Nanobody mutations against an AtuA-like ferredoxin-fold protein

Target, an AtuA-like ferredoxin-fold domain-containing protein: MSDVLLCDYAHARAGDKGNILSVAVFAYDPEHYAWLARELTVERVAGCLAHRRIGTVRRFELPNLSGLNFVVENALEGGVNASPGIDRHGKSLSYALLDLRLPAPS

Starting nanobody, numbered sequentially rather than by an antibody scheme: QVQLQESGGGLVQAGGSLRLSCAASGSTSNVYLMGWYRQAPGKEREQVAGILIFGFPFYADSVKGRFTISRDNDTVYLQMNSLKPEDTAVYYCAADNGTAYGGDEAIDYWGQGTQVTVSS

Here is the predicted structure of the unmutated complex.
Amino acid sequence: MSDVLLCDYAHARAGDKGNILSVAVFAYDPEHYAWLARELTVERVAGCLAHRRIGTVRRFELPNLSGLNFVVENALEGGVNASPGIDRHGKSLSYALLDLRLPAPS
Amino acid sequence: QVQLQESGGGLVQAGGSLRLSCAASGSTSNVYLMGWYRQAPGKEREQVAGILIFGFPFYADSVKGRFTISRDNDTVYLQMNSLKPEDTAVYYCAADNGTAYGGDEAIDYWGQGTQVTVSS
């Protein structure tokens, strides 16, 4: 009862360039931004990707948009052409993040 | 260490346009987010626009449709159209390497600011 799906509270947008993957996550309701920033930490996102042997995960706060942007370095082993299964153009990461279960907002 | 240099501010009549520029120099390899903040007298500094290294722009609601941010490597531009007296402020360039896991700690960098004055 205390956990919710991120996809019920936010939407995501992804992009990539070389070995860098970018995913932005935006709360539908601005009242939930503080919750989103508190719960969707750089550590939780890095943990979600631990199996991919990634480099640095960076988080950027976009409070004017009620959103967070994640930049994942070395996310695509050997570049986009060499990682056909999971990281094609970042869509699989945005779906993986949106499937996360987080503690419910207050 | 990153240094930011703004240019392009000035005085303009309402309805006019200005273009701000900000050049980043120094250790810029981890500068993924650049953008603009503004602060009017007696107000808190507020984010106006930002852009990631991929050209993913975002804007405050108060400037959407009027302002356009763009980026060429380590230089960002803010095209400000249909200016209003309410846009009068000091505009600051900012750069941010974010909050990192598995890398360097986050650091924010700020320019000196450039004055934009919009007269009615």

All structures and binding outcomes here are computed predictions, not measurements.

1. Q: How does N30G/N97Q/I107V look for binding? A: Promising: predicted binding improves. The starting binder has no reliable docking position, whereas this variant settles with Q97 in CDR3 making a backbone hydrogen bond to target R58. Neither G30 nor V107 holds a steady contact, and no single mutation can be credited. This becomes the reference.

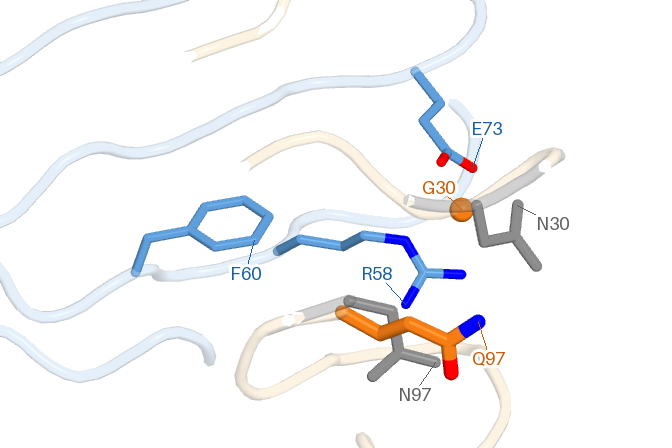
N97Q and N30G near target R58, F60 and E73, with old side chains gray, new ones orange and target residues blue. Here and below, any dashes link polar atoms that lie close in one sampled model; the text follows the consensus of the predictions, so the two can differ.

2. Q: After P57T/A100T, does the binder bind more or less avidly? A: More avidly, the prediction suggests. In CDR3, A100 touches only target R58, while the larger T100 also reaches T56. Binder position 57 stays unengaged, and I53 in CDR2 gains contact with target I20. Both mutations join the reference.

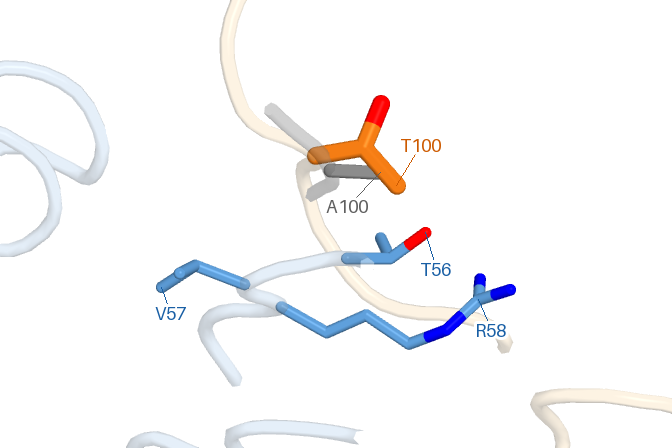
A100T beside target T56, V57 and R58.

3. Q: Hypothetically, would F56Y make binding worse or better? A: Worse, as modelled. This CDR2 ring keeps target F26 but trades L65 for A24, and binder F58 also loses L65. The added hydroxyl may suit this hydrophobic patch poorly. The reference stands.

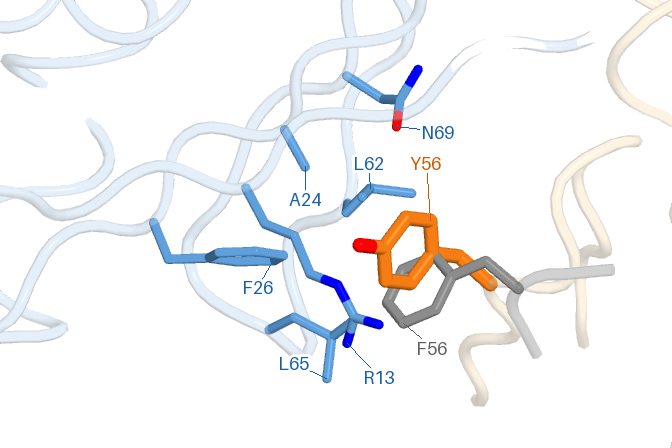
F56Y among target A24, F26, L62 and L65.

4. Q: How does Q97W look for binding? A: Very poor; predicted binding deteriorates sharply. Tryptophan keeps the backbone bond to target R58 and also packs against it, but binder Q47, L52 and I53 lose target N64, L62 and I20 respectively. Its bulk may unsettle the wider fit, and it is dropped.

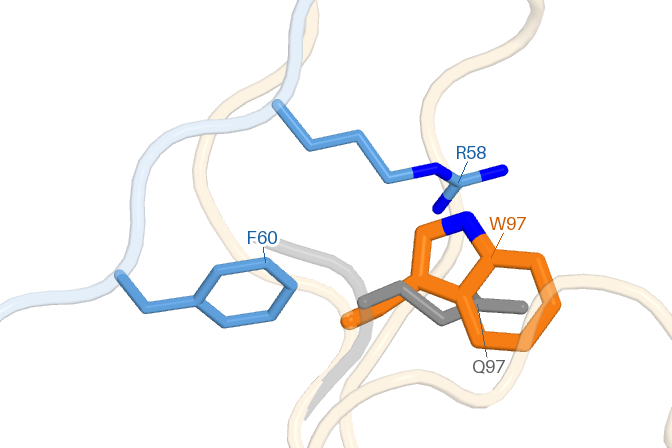
Q97W near target R58 and F60.

5. Q: After G30W, is binding more or less avid? A: Less avid, by prediction. In CDR1, G30 skims target R58, F60 and E73, while tryptophan only grazes K17. Binder Q47, I53 and F56 lose contacts too, so the large ring appears to disturb more than it adds. G30 stays.

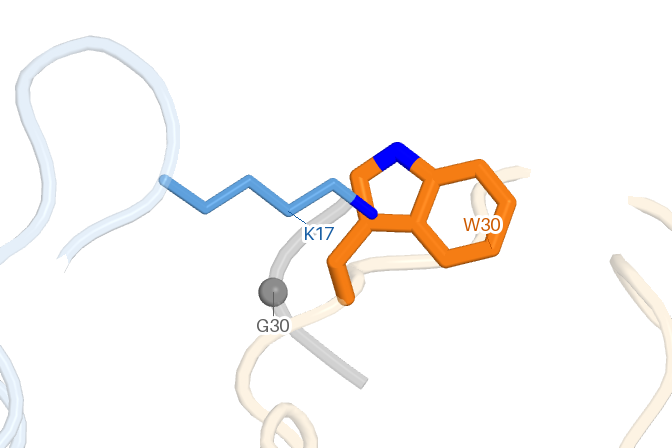
G30W near target K17, with the old binder laid onto the new pose.

6. Q: Would F54L/D96A/A106P make binding worse or better? A: Far worse, as computed. The CDR2 ring of F54 covers target G15, D16, K17 and S22; leucine keeps only S22 and adds a backbone bond to R13. A96 gives up target F60, and P106 meets R58. The pose shifts, pulling binder Y32 off target R58 and E73. The blame cannot be divided, and none is kept.

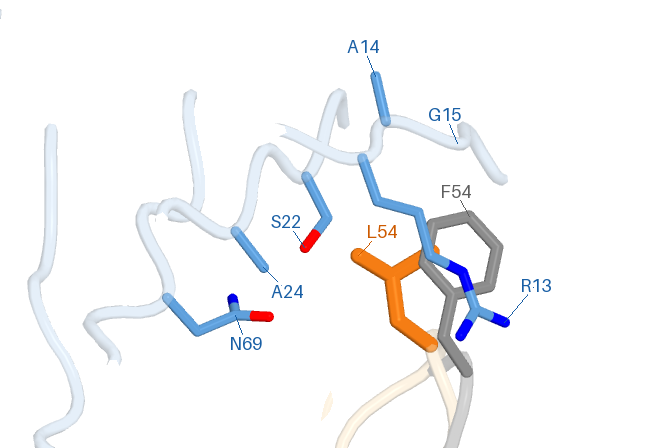
F54L near target R13, G15 and S22, with the old binder laid onto the new pose.

7. Q: How does L52G look for binding? A: Poor; modelled binding weakens. L52 in CDR2 nestles against target F60, L62 and N69, and glycine has no side chain to fill that space. Binder F56 picks up L62 and N69 but leaves L65, apparently an inadequate replacement. L52 stays.

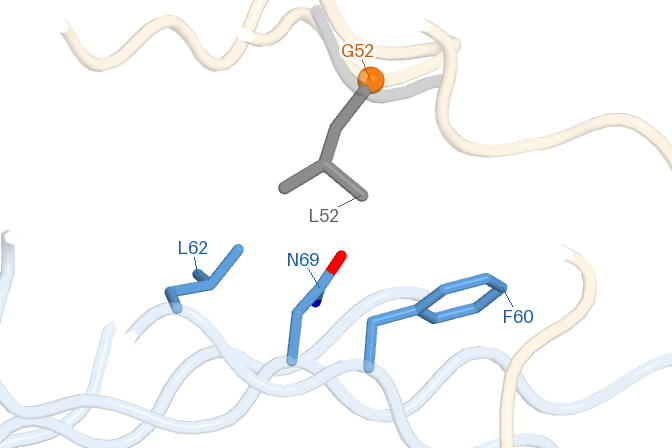
L52G beside target F60, L62 and N69.

8. Q: After Q97S/T100S/A106P, is binding more or less avid? A: Much less avid, the model suggests. S97 keeps the backbone bond to target R58, but S100 merely brushes T56 and R58, and P106 has no lasting contact. Losing threonine's methyl group may contribute, though it is not tested alone. The reference stands.

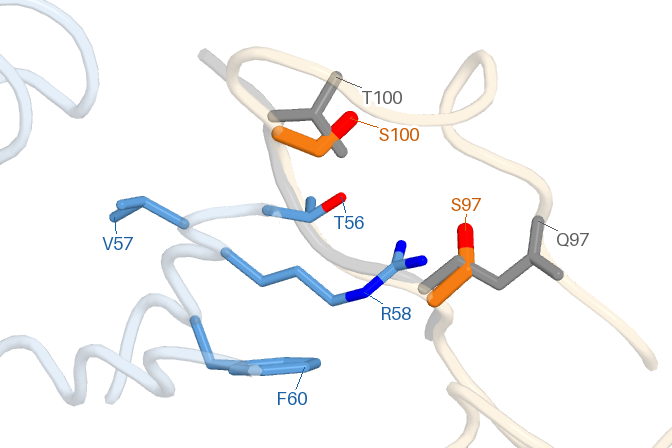
T100S and Q97S near target T56, V57, R58 and F60.

9. Q: Would G98S/T100H make binding worse or better? A: Far worse, by prediction, with no dependable pose left. In the reference, G98 skims target R59 and F60 while T100 rests on T56 and R58. Either larger side chain could crowd CDR3 against this strand. Both are discarded.

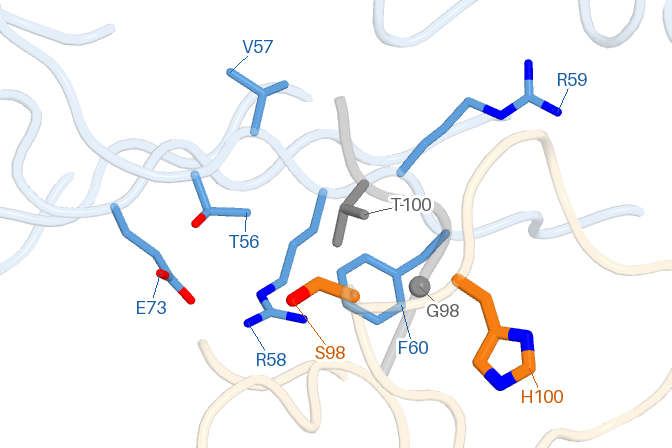
T100H and G98S along target T56 to F60, with the variant laid onto the earlier design's pose.

10. Q: How does Y32N/Y101H look for binding? A: Very poor; predicted binding collapses and docking becomes uncertain. Y32 in CDR1 normally spans target I20, R58, F60, V71 and E73, hydrogen bonding to E73. Y101 in CDR3 lies against target E43 and A46 and pairs its backbone with V57. Smaller polar replacements may fail at either site, and both tyrosines stay.

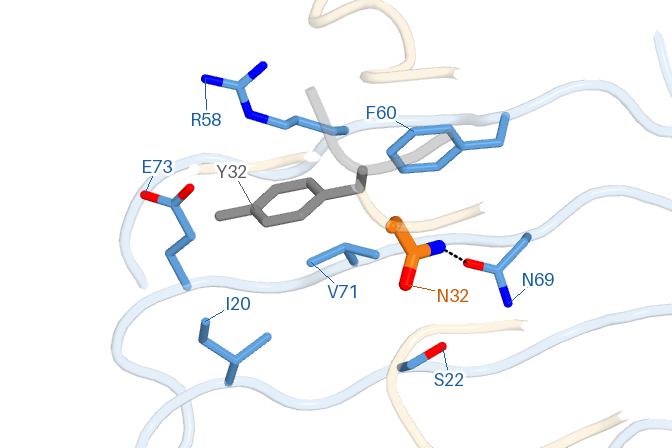
Y32N among target I20, R58, F60, V71 and E73.

11. Q: After T100A, is binding more or less avid? A: Less avid, as computed. Alanine keeps target R58 but loses T56, and binder I53 releases target I20, undoing the contacts gained in variant 2. Binder Q47 and D96 also lose contacts. This lone reversal supports a contribution from threonine itself, which is retained.

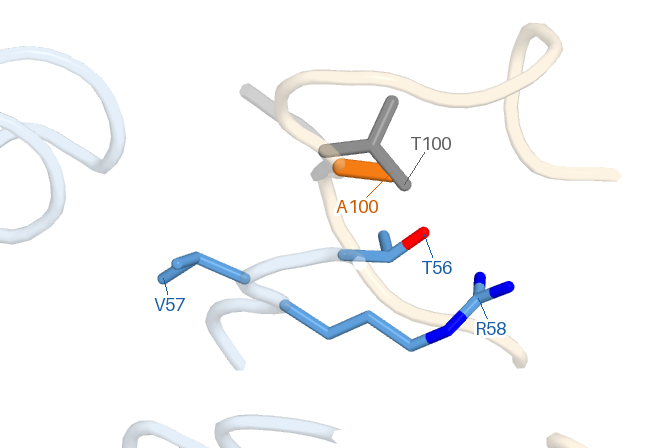
T100A beside target T56, V57 and R58.

12. Q: Would D108S make binding worse or better? A: Better, as modelled. It removes a negative charge from CDR3, but neither residue touches the target consistently, so contacts do not explain the gain. The variant becomes the reference.

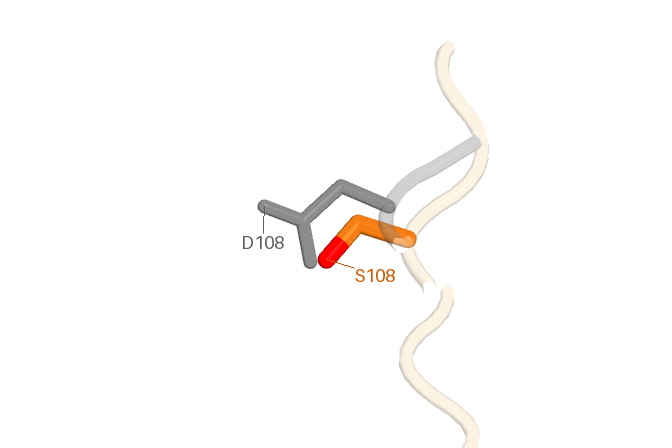
D108S, with no target residue close enough to be drawn.

13. Q: How does Y32V look for binding? A: Very poor; predicted binding falls steeply, with no trustworthy pose. Valine is hydrophobic but probably too short to span target I20, R58, F60 and V71, and it cannot replace the hydrogen bond to E73. This single mutation shows how much the model depends on Y32, which stays.

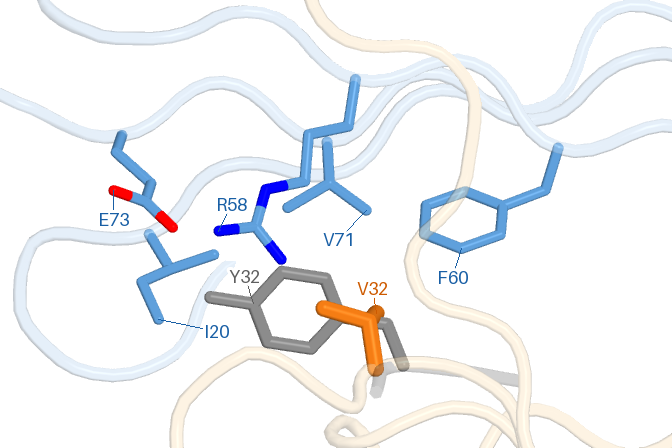
Y32V among target I20, R58, F60, V71 and E73.

14. Q: After L52P, is binding more or less avid? A: Far less avid, by prediction, and the binder no longer docks convincingly. Like glycine, proline probably cannot fill leucine's place against target F60, L62 and N69, and its rigid backbone may also distort CDR2. It is dropped.

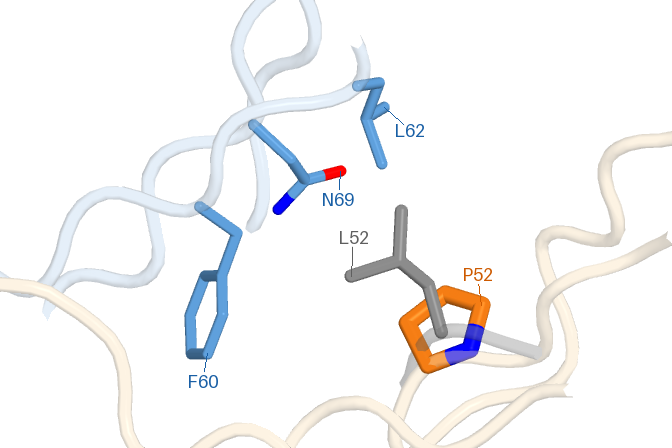
L52P beside target F60, L62 and N69.

15. Q: Would F54A/G98F/T99D make binding worse or better? A: Far worse, as computed, leaving no credible pose. Alanine removes the ring covering target G15 to K17, I20 and S22, while F98 adds bulk near target R59 and F60. Aspartate puts a charge where T99 touches target V42 and pairs backbones with R59. Any could be responsible, and none is kept.

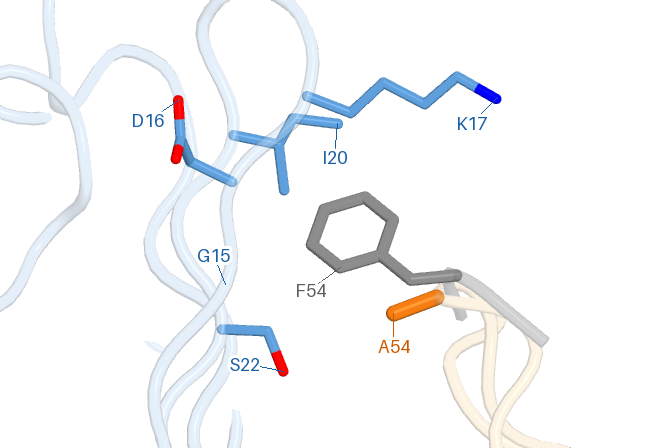
F54A near target G15, D16, K17, I20 and S22, with the variant laid onto the earlier design's pose.

16. Q: How does G102R/A106P look for binding? A: Unremarkable, with predicted binding about unchanged. G102 in CDR3 makes a backbone bond to target E43, whereas arginine only grazes it despite the opposite charge. Position 106 remains unengaged. That bond seems dispensable here, but the reference stands.

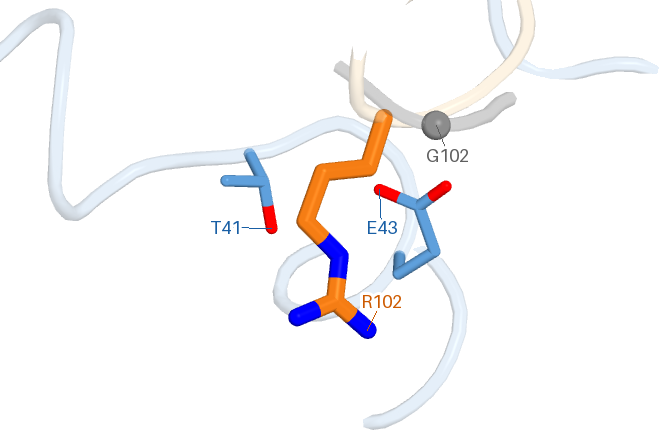
G102R near target T41 and E43.

17. Q: After Y32F/F54Y/G102K, is binding more or less avid? A: Much less avid, the prediction suggests. F32 loses target V71 and the hydrogen bond to E73. Y54 bonds to target S22 but abandons G15 to K17 and I20, and K102 lets go of E43. Since variant 16 tolerates losing the E43 bond, the ring changes are likelier causes. All are discarded.

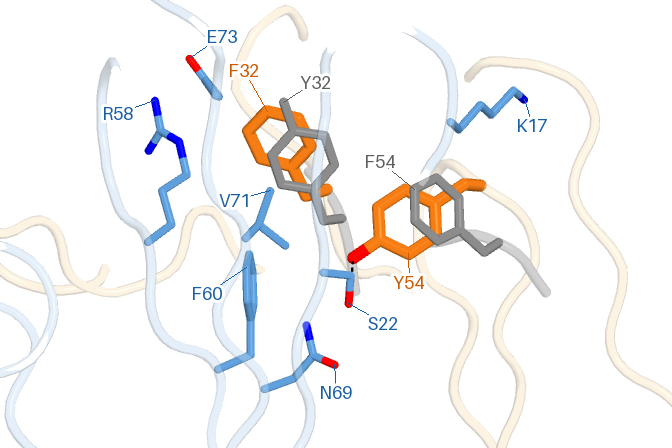
Y32F and F54Y near target K17, S22, F60, V71 and E73.

18. Q: Would L33V/T99K/T100S make binding worse or better? A: Far worse, as modelled. V33 in CDR1 still touches target F60, and K99 keeps V42 and the backbone pairing with R59. However, S100 loses target T56, binder L52 leaves target F60, and the backbone bond to target R58 passes from Q97 to G98. These modest changes only partly explain the drop, and the reference stands.

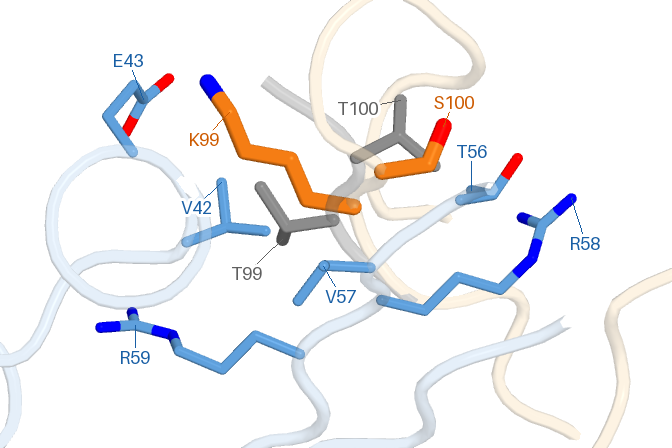
T99K and T100S near target V42, T56, R58 and R59.

19. Q: How does L33F/I53T/F58E look for binding? A: Poor; predicted binding declines. F33 adds target L62 to F60, and E58 in CDR2 keeps L62 and L65 while bonding to the backbone of N64. But T53 loses target I20, and binder F54 and F56 lose G15 and L65 respectively. More polar residues may suit these hydrophobic spots poorly. None is kept.

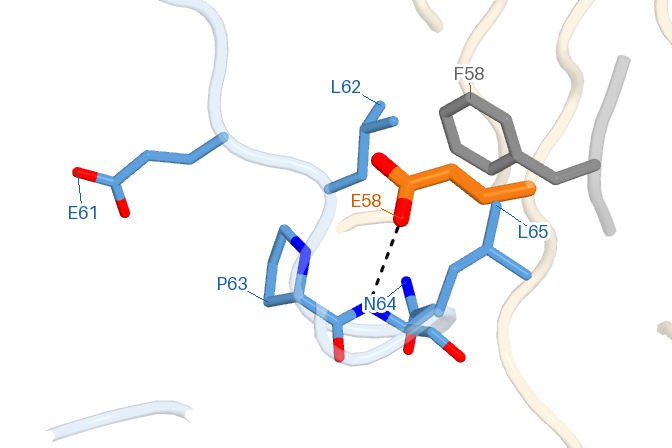
F58E beside target L62, N64 and L65.

The best design is variant 12, carrying N30G/P57T/N97Q/A100T/I107V/D108S. It has a confidently modelled interface and is predicted to bind far better than the start.

Final sequence: QVQLQESGGGLVQAGGSLRLSCAASGSTSGVYLMGWYRQAPGKEREQVAGILIFGFTFYADSVKGRFTISRDNDTVYLQMNSLKPEDTAVYYCAADQGTTYGGDEAVSYWGQGTQVTVSS

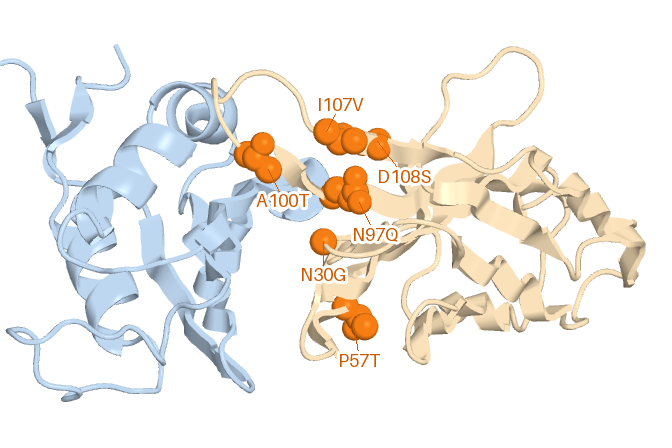
The final complex, with the target pale blue, the binder pale orange and side chains that differ from the start as orange spheres.

The predictions favor a binder that covers the target's strands with aromatic and hydrophobic side chains. Tyrosine at binder position 32 spans target I20, F60 and V71 and bonds to E73, while leucine at 52 fills the space by target F60, L62 and N69. Phenylalanine is preferred at 56, against target F26 and L65. On evidence from combined mutations only, the predictions also favor F54 over target G15 to K17, I53 against target I20, and F58 against target L62 and L65.

In CDR3, they favor glutamine at 97, a compact glycine at 98 and threonines at 99 and 100, with backbone bonds to target R58 and R59 and T100 reaching target T56. Serine is preferred to aspartate at 108, for no evident reason. They disfavor shrinking Y32, L52 or T100, adding a hydroxyl at 56, and placing tryptophan at 30 or 97, since a new local contact can come at the expense of the wider fit.